Q: The target is a bacterial DUF433 domain-containing protein.

Target sequence: MTLIIVAESAPLQANEDGVILVGKTRVTLDTVVAVFHQGATAEEITYRYPSLNLADVYATIAFYLKHQSEVDAYLQKRRQQSQEIRKMNQGRFDPQGLRDRLLSRRTEQEVC

Starting minibinder: SREALFDLIEQRIDDADNDPYGLYNIIEVFFAELGLDSLSPEVRKKIEEKMEEAEKAKLEEKYKIYYEILEILLDVLQ

Backbone model:
């Protein structure tokens, strides 16, 4: 029997923008935590973001659960950043307008 | 598939909140489900150049560039 139990670091790295990414992907800690709070399982999160490794998703959720106050503080700063970006782009670019355009394309007849 | 494309996009838009990385992850759905080969060489090159520019940009400019890429991809999707 050769199983060795070792401690492993969470698969979380901050980039040059100070944004924490999961594994070697561009999926943020913010996204994983948000979808987790919606009631999604790690498997559902990985389905939505297939670039993620399932083990990394579970490790991220575990890290969040063990470090909730620190992660919540980080996420609060991230929300402040997002509010600044929204303010700078007022009415010019927004996800709701993009969502509405995508929904219209989903139901549109394809070019003959 | 087109249905899988829209299902994933809808889920990711609802998960994102003015986050340029959220927009990036929507762009990846287009690449995964449609493939870069479905784009003309001119459109593909334009998108690739914008992706490279966004990598170097600050968060606000990243958001703008990724949104512009999504505009291009939506126009192609017709």

A: All structures and outcomes here come from computed predictions, with no binding measured.

Q: Round 1 edits the binder with p.Phe6Tyr and p.Asn18Ser. How does it fare?

A: It is a predicted loss. In helix 1, Phe6 rests against target Leu102, Arg105 and Arg106, whereas tyrosine meets Arg106 and Gln109, perhaps because its hydroxyl suits the leucine's surroundings poorly. In the following loop, Ser18 only grazes target Ser82 and Arg86, where asparagine packs. Either edit could be responsible.

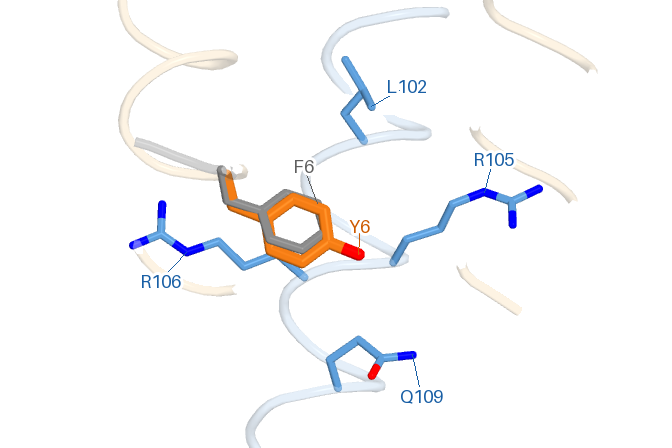
The edit p.Phe6Tyr, old side chain gray and new orange, with target Leu102, Arg105, Arg106 and Gln109 in blue. Throughout, dashed lines are the polar contacts of just the one model drawn; some don't hold up in repeat predictions, and the text doesn't count them.

Q: What about p.Arg2Lys, p.Glu3Tyr and p.Tyr24Asp in round 2?

A: The result is far inferior by the score to the parent, the best design so far. Position 2 stays marginal, while Tyr3 gives up glutamate's salt bridge to target Arg106. In helix 2, Asp24 adds a salt bridge to target Arg26, but binder Tyr21 loses its packing there. The new charge pair apparently cannot offset the losses.

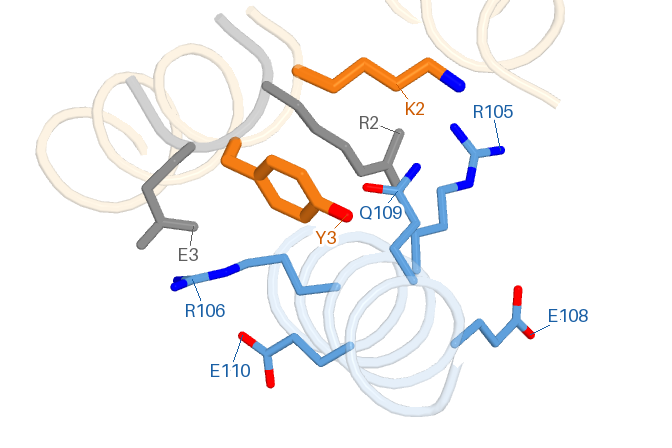
The edits p.Arg2Lys and p.Glu3Tyr, with target Arg105, Arg106 and Gln109.

Q: And round 3, with p.Ile9Val, p.Lys62Tyr and p.Gln78Trp?

A: A large predicted loss follows, and the binder cannot be placed reliably. In the parent, Ile9 touches target Leu102, Lys62 in helix 4 pairs with target Asp17, and terminal Gln78 skims target Arg105. Removing the lysine's charge may matter, but the new contacts are unknown.

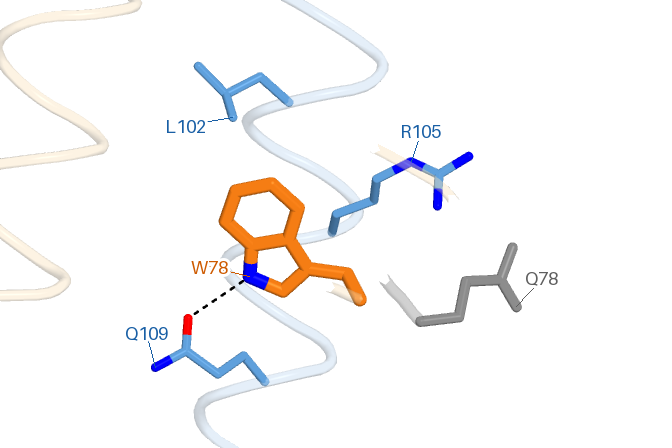
The edit p.Gln78Trp, with target Leu102, Arg105 and Gln109.

Q: Round 4 brings p.Ile9Gln and p.Asn25Asp. What happens?

A: The pair is computed to be strongly unfavorable. Polar Gln9 hardly reaches target Leu102, and binder Phe6 and Ile13 lose their packing on target Leu102 and Leu98, suggesting a loosened hydrophobic patch. In helix 2, Asp25 hydrogen-bonds to target Thr31, replacing asparagine's contacts with the target's Arg26 backbone and Tyr49.

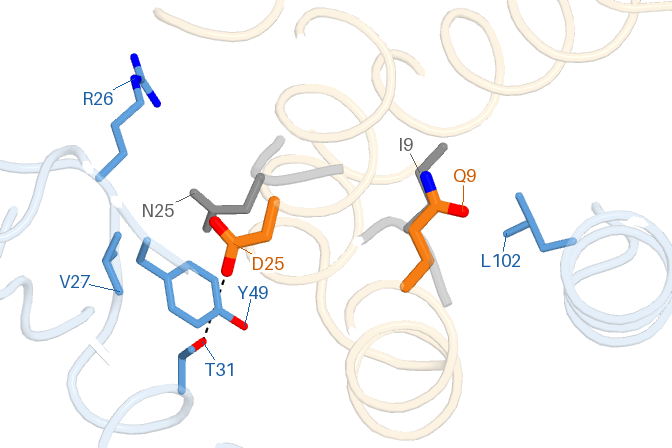
The edits p.Asn25Asp and p.Ile9Gln, with target Arg26, Thr31, Tyr49 and Leu102.

Q: How do p.Lys62Gly and p.Tyr67Glu do in round 5?

A: By the model, this design is much less likely to bind, and its placement is uncertain. Both edits lie in helix 4. Glycine cannot keep the salt bridge to target Asp17 and tends to destabilize helices, while glutamate puts an acid where tyrosine meets target Phe93 and Leu98. Either could plausibly hurt.

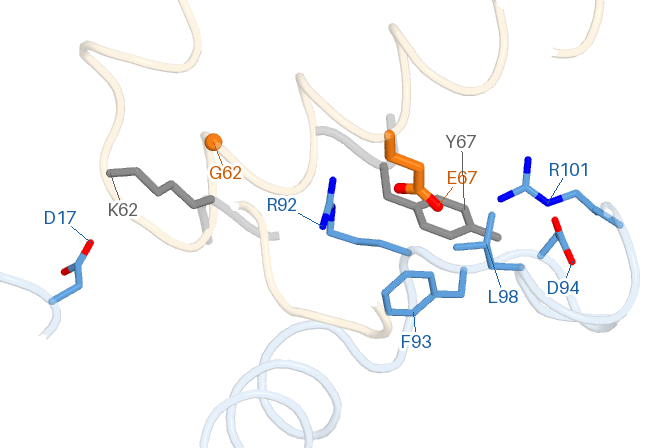
The edits p.Tyr67Glu and p.Lys62Gly, with target Asp17, Phe93 and Leu98.

Q: What comes of p.Asp15Trp, p.Asn18Lys and p.Tyr67Lys in round 6?

A: They are computed to be unfavorable. Trp15, in helix 1, trades aspartate's polar bonds to target Gln38, Arg48 and Tyr49 for packing against Asp30, Thr31 and Ala34. Lys18 makes a backbone hydrogen bond to target Ser82 in place of asparagine's packing. Lys67 keeps target Phe93 but exchanges Leu98 for Arg92, possibly leaving the leucine less covered.

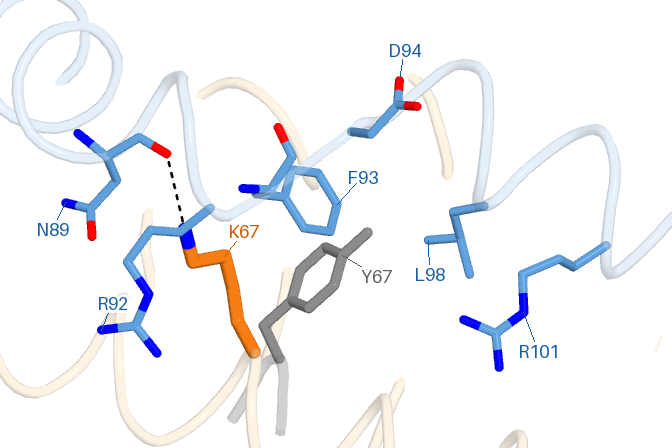
The edit p.Tyr67Lys, with target Arg92, Phe93 and Leu98.

Q: Round 7 has p.Glu28Leu and p.Glu55Asp. What is predicted?

A: A large loss is predicted, with no dependable binding arrangement. In the parent, Glu28 of helix 2 only brushes target Ser51, while Glu55 of helix 3 forms a salt bridge with target Arg26. Aspartate keeps the charge but may lack the reach, although its effect cannot be separated from the leucine's.

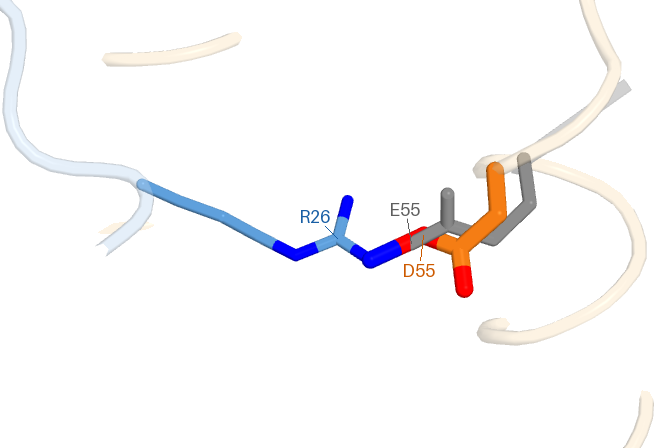
The edit p.Glu55Asp, with target Arg26.

Q: And p.Arg12Ser with p.Glu28Ala in round 8?

A: That design is far inferior by the score. Arg12, in helix 1, hydrogen-bonds to the target's Arg48 backbone and lies against Tyr49; little Ser12 only hydrogen-bonds to that tyrosine. Ala28 has no lasting contact. Binder Phe6 and Ile13 also lose target Leu102 and Leu98, so the helix may sit differently.

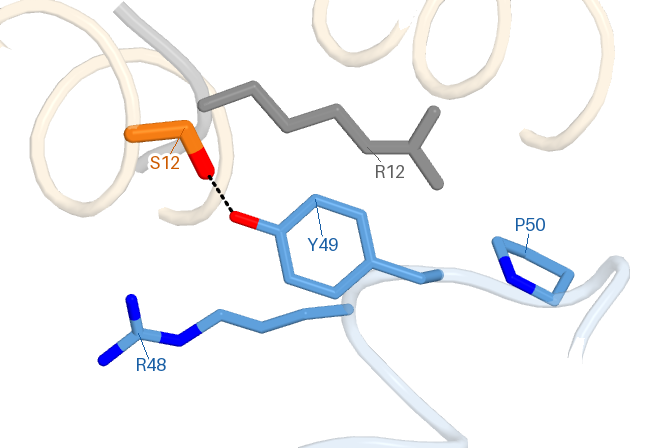
The edit p.Arg12Ser, with target Arg48, Tyr49 and Pro50.

Q: What do p.Asn18Glu and p.Tyr21Asn give in round 9?

A: They are computed to be strongly unfavorable, and no trustworthy complex emerges. The parent's Tyr21, in helix 2, hydrogen-bonds to target Asn15 and Asp17 and nestles against Val19, Leu21, Arg26 and Thr28. Asparagine is probably too small to do both jobs, though Glu18 in the loop may contribute.

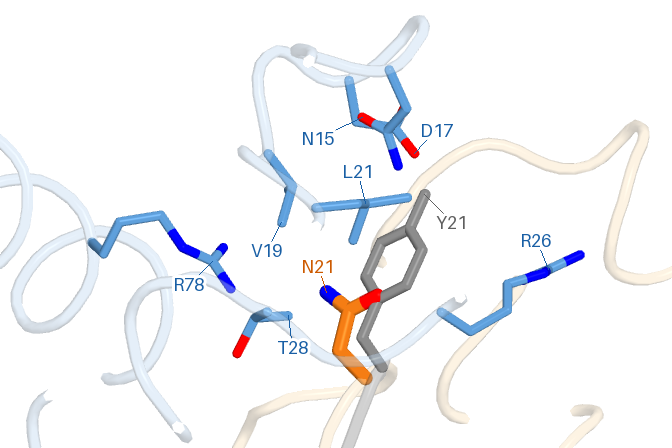
The edit p.Tyr21Asn, with target Asn15, Asp17, Val19 and Leu21.

Q: Round 10 combines p.Phe6Tyr with p.Gln11Val. How does that compare?

A: It is less likely to bind than the parent, by the model. Val11 touches target Arg48 as glutamine does, while Tyr6 again leaves target Leu102 and Arg105 for Gln109. The repetition casts suspicion on the tyrosine, although it never appears alone.

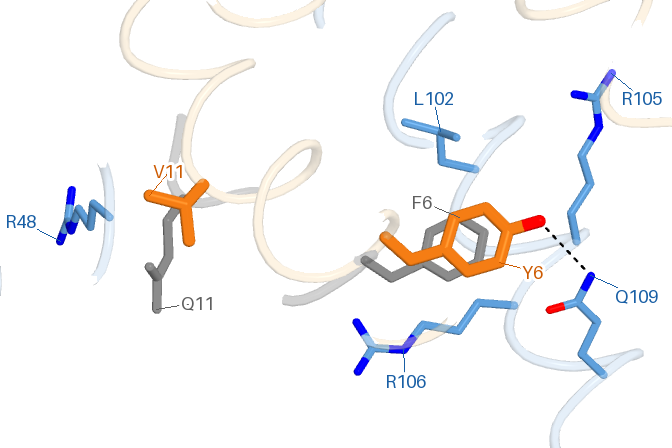
The edits p.Phe6Tyr and p.Gln11Val, with target Arg48, Leu102 and Gln109.

Q: What about p.Asp7Ala and p.Tyr67Arg in round 11?

A: The score is essentially level, so the starting design remains the parent. Ala7 forfeits a helix 1 salt bridge to target Arg106. Arg67 retains tyrosine's contacts with target Phe93 and Leu98, presumably because its long chain and flat guanidinium group can stand in for a ring.

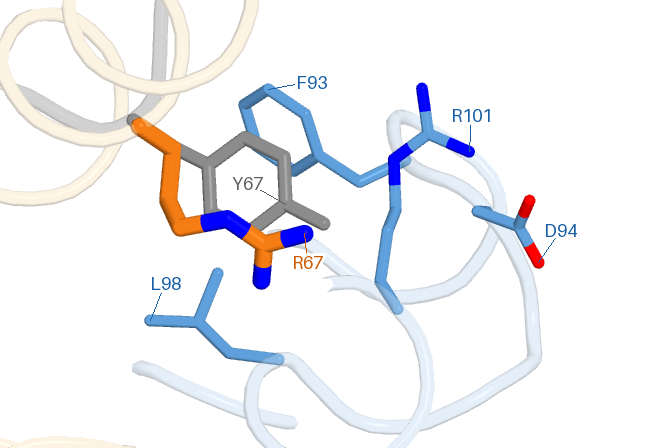
The edit p.Tyr67Arg, with target Phe93, Asp94, Leu98 and Arg101.

Q: How does round 12 go, with p.Asn18Ile and p.Tyr63Arg?

A: It brings a large predicted loss. Tyr63, in helix 4, lies against target Ile85 and Phe93, which arginine scarcely reaches, and binder Lys62 loses its salt bridge to target Asp17. Ile18 swaps packing for a backbone hydrogen bond to target Ser82. The nonpolar surface opposite position 63 may prefer an aromatic ring.

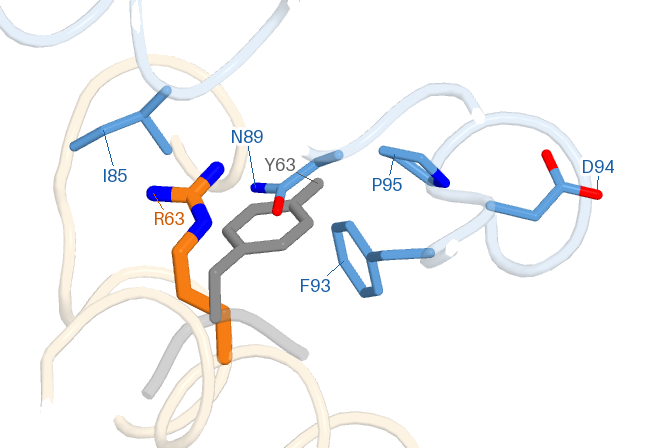
The edit p.Tyr63Arg, with target Ile85, Asn89 and Phe93.

Q: And round 13, with p.Asp17Glu and p.Asn18Gly?

A: This is a predicted gain, and it becomes the parent. Binder Asp17 offers only a backbone hydrogen bond to target Ser82. The longer Glu17 forms a salt bridge with target Arg86, touches Pro95 and hydrogen-bonds to Gln96, despite the like charge of nearby Asp94. Gly18 gives up asparagine's packing and takes over the bond to target Ser82. Extra reach and loop flexibility may cooperate here, outweighing salt bridges lost elsewhere.

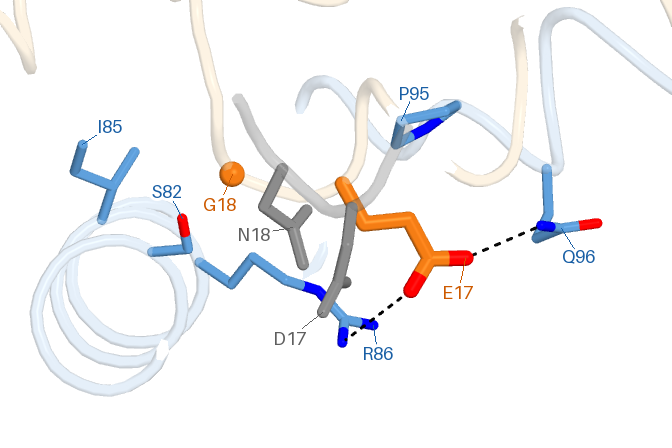
The edits p.Asn18Gly and p.Asp17Glu, with target Ser82, Arg86, Pro95 and Gln96.

Q: Round 14 makes p.Glu3Ile and p.Asp75Gly. What follows?

A: The pair is computed to be about neutral and is not kept. Ile3 removes an acid near target Glu110, while Gly75, in helix 4, loses this parent's salt bridge to target Arg101. Neither replacement makes much contact, and the relief and the cost may cancel.

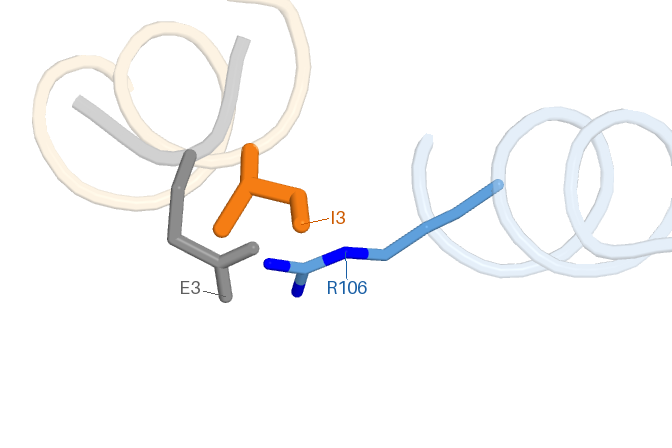
The edit p.Glu3Ile, with target Arg106.

Q: What do p.Asp15Gln and p.Leu59Ile do in round 15?

A: The design is superior by the score, so both carry forward. In helix 4, Ile59 keeps leucine's contacts with target Asp17 and Gln81 and adds Ile85, suggesting that its branching fits well. Gln15 still touches target Thr31 but loses the hydrogen bond. Elsewhere, binder Phe6 leaves target Leu102 and gains a backbone hydrogen bond to Arg106. Neither edit can take sole credit.

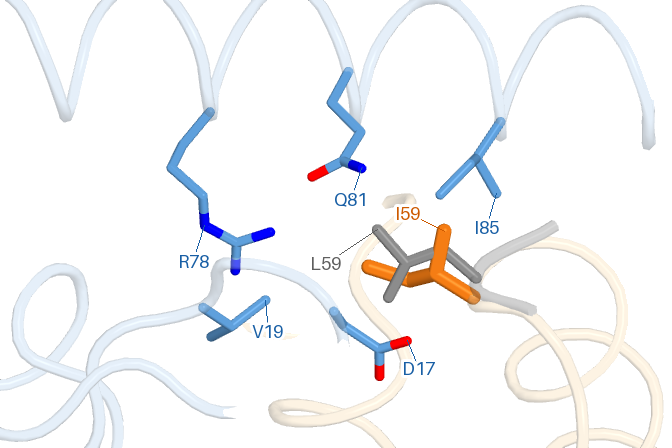
The edit p.Leu59Ile, with target Asp17, Gln81 and Ile85.

Q: How about p.Leu8Lys, p.Gln15Asn and p.Tyr67Arg in round 16?

A: Together they are computed to be favorable, giving a new parent. Lys8 loses leucine's faint contact with target Arg48, Asn15 only skims target Thr31 and its surroundings, and Arg67 preserves packing against target Phe93 and Leu98. Binder Glu68 now also meets that phenylalanine, but the contacts do not clearly explain the gain.

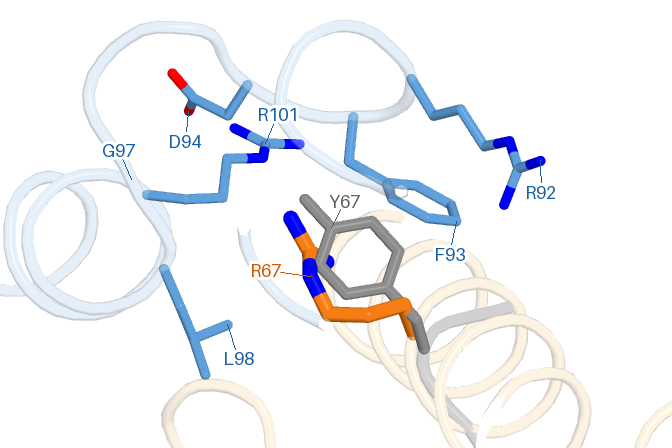
The edit p.Tyr67Arg, with target Arg92, Phe93 and Leu98.

Q: Round 17 introduces p.Glu17Asp, p.Tyr21Asn and p.Glu42Ser. What is the result?

A: Binding is much less likely by the model, which finds no convincing placement. The edits shorten the acid that pairs with target Arg86 and remove the ring covering target Val19, Leu21 and Thr28. Both seem likelier causes than replacing Glu42 in helix 3, which has no stable target contact.

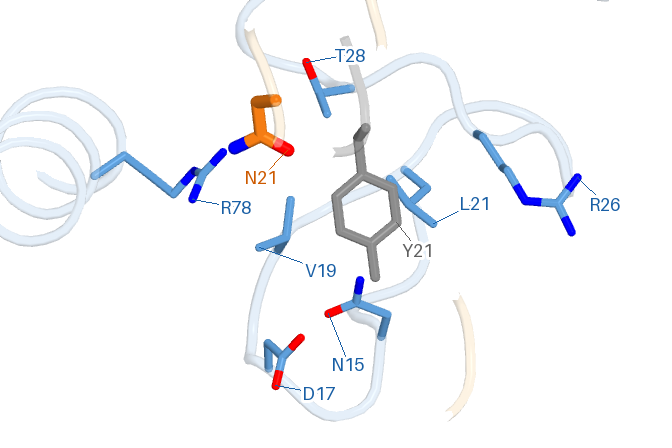
The edit p.Tyr21Asn, with target Val19, Leu21 and Thr28.

Q: And p.Arg12Lys, p.Tyr21Asn and p.Ile59Asp in round 18?

A: The predicted loss is large, and the parent stays. Lys12 preserves arginine's contacts with target Arg48 and Tyr49, but Asn21 retains only target Thr28. Asp59 replaces isoleucine's packing with a negative charge near target Asp17, whose salt bridge to binder Lys62 disappears. Lost packing and repulsion probably both contribute.

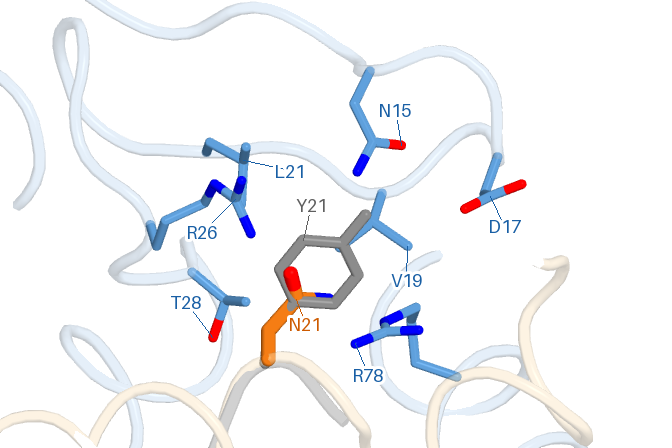
The edit p.Tyr21Asn, with target Asn15, Asp17 and Thr28.

Q: Which design is best overall?

A: The round 16 design, which is far superior to the start by the score and has a confidently predicted interface. It carries p.Leu8Lys, p.Asp15Asn, p.Asp17Glu, p.Asn18Gly, p.Leu59Ile and p.Tyr67Arg.

Its sequence: SREALFDKIEQRIDNAEGDPYGLYNIIEVFFAELGLDSLSPEVRKKIEEKMEEAEKAKIEEKYKIYREILEILLDVLQ

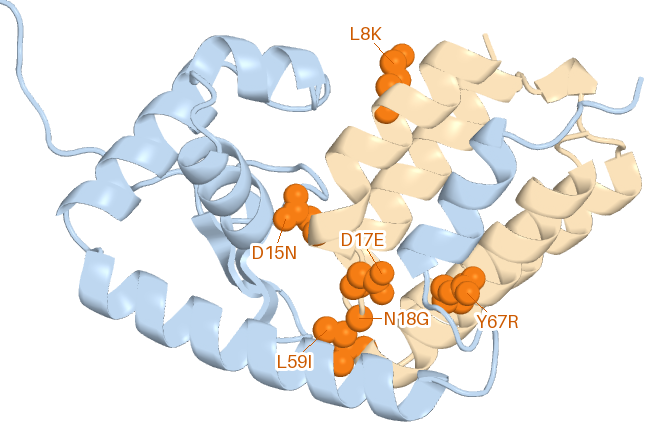
The final complex, target pale blue and binder pale orange, with side chains that differ from the start as orange spheres.

Q: What does this target want from a binder?

A: The predictions favor nonpolar packing bordered by complementary charges, though every edit comes with others, so individual preferences are inferred. On the binder, Ile9, Ile13 and Leu74 cover the target's patch around Leu98 and Leu102, with Phe6 against target Arg105 and Arg106. Tyr21 supplies a ring for target Val19 and Leu21, plus hydrogen bonds to Asn15 and Asp17. Ile59 and Tyr63 cover target Ile85, and position 67 accepts tyrosine or arginine against target Phe93 and Leu98.

Around that packing, the predictions favor acids at binder positions 10, 14 and 55 facing target arginines, Lys62 opposite target Asp17, and a long side chain such as Arg12 reaching the target's Arg48 backbone. In the loop, they favor Glu17 together with Gly18, beside target Arg86 and Ser82.

They disfavor designs that shrink binder Tyr21 to asparagine, add a hydroxyl to Phe6, make Ile9 polar, replace Tyr63 with arginine, remove the charge of Lys62, or put an acid at position 59 beside target Asp17.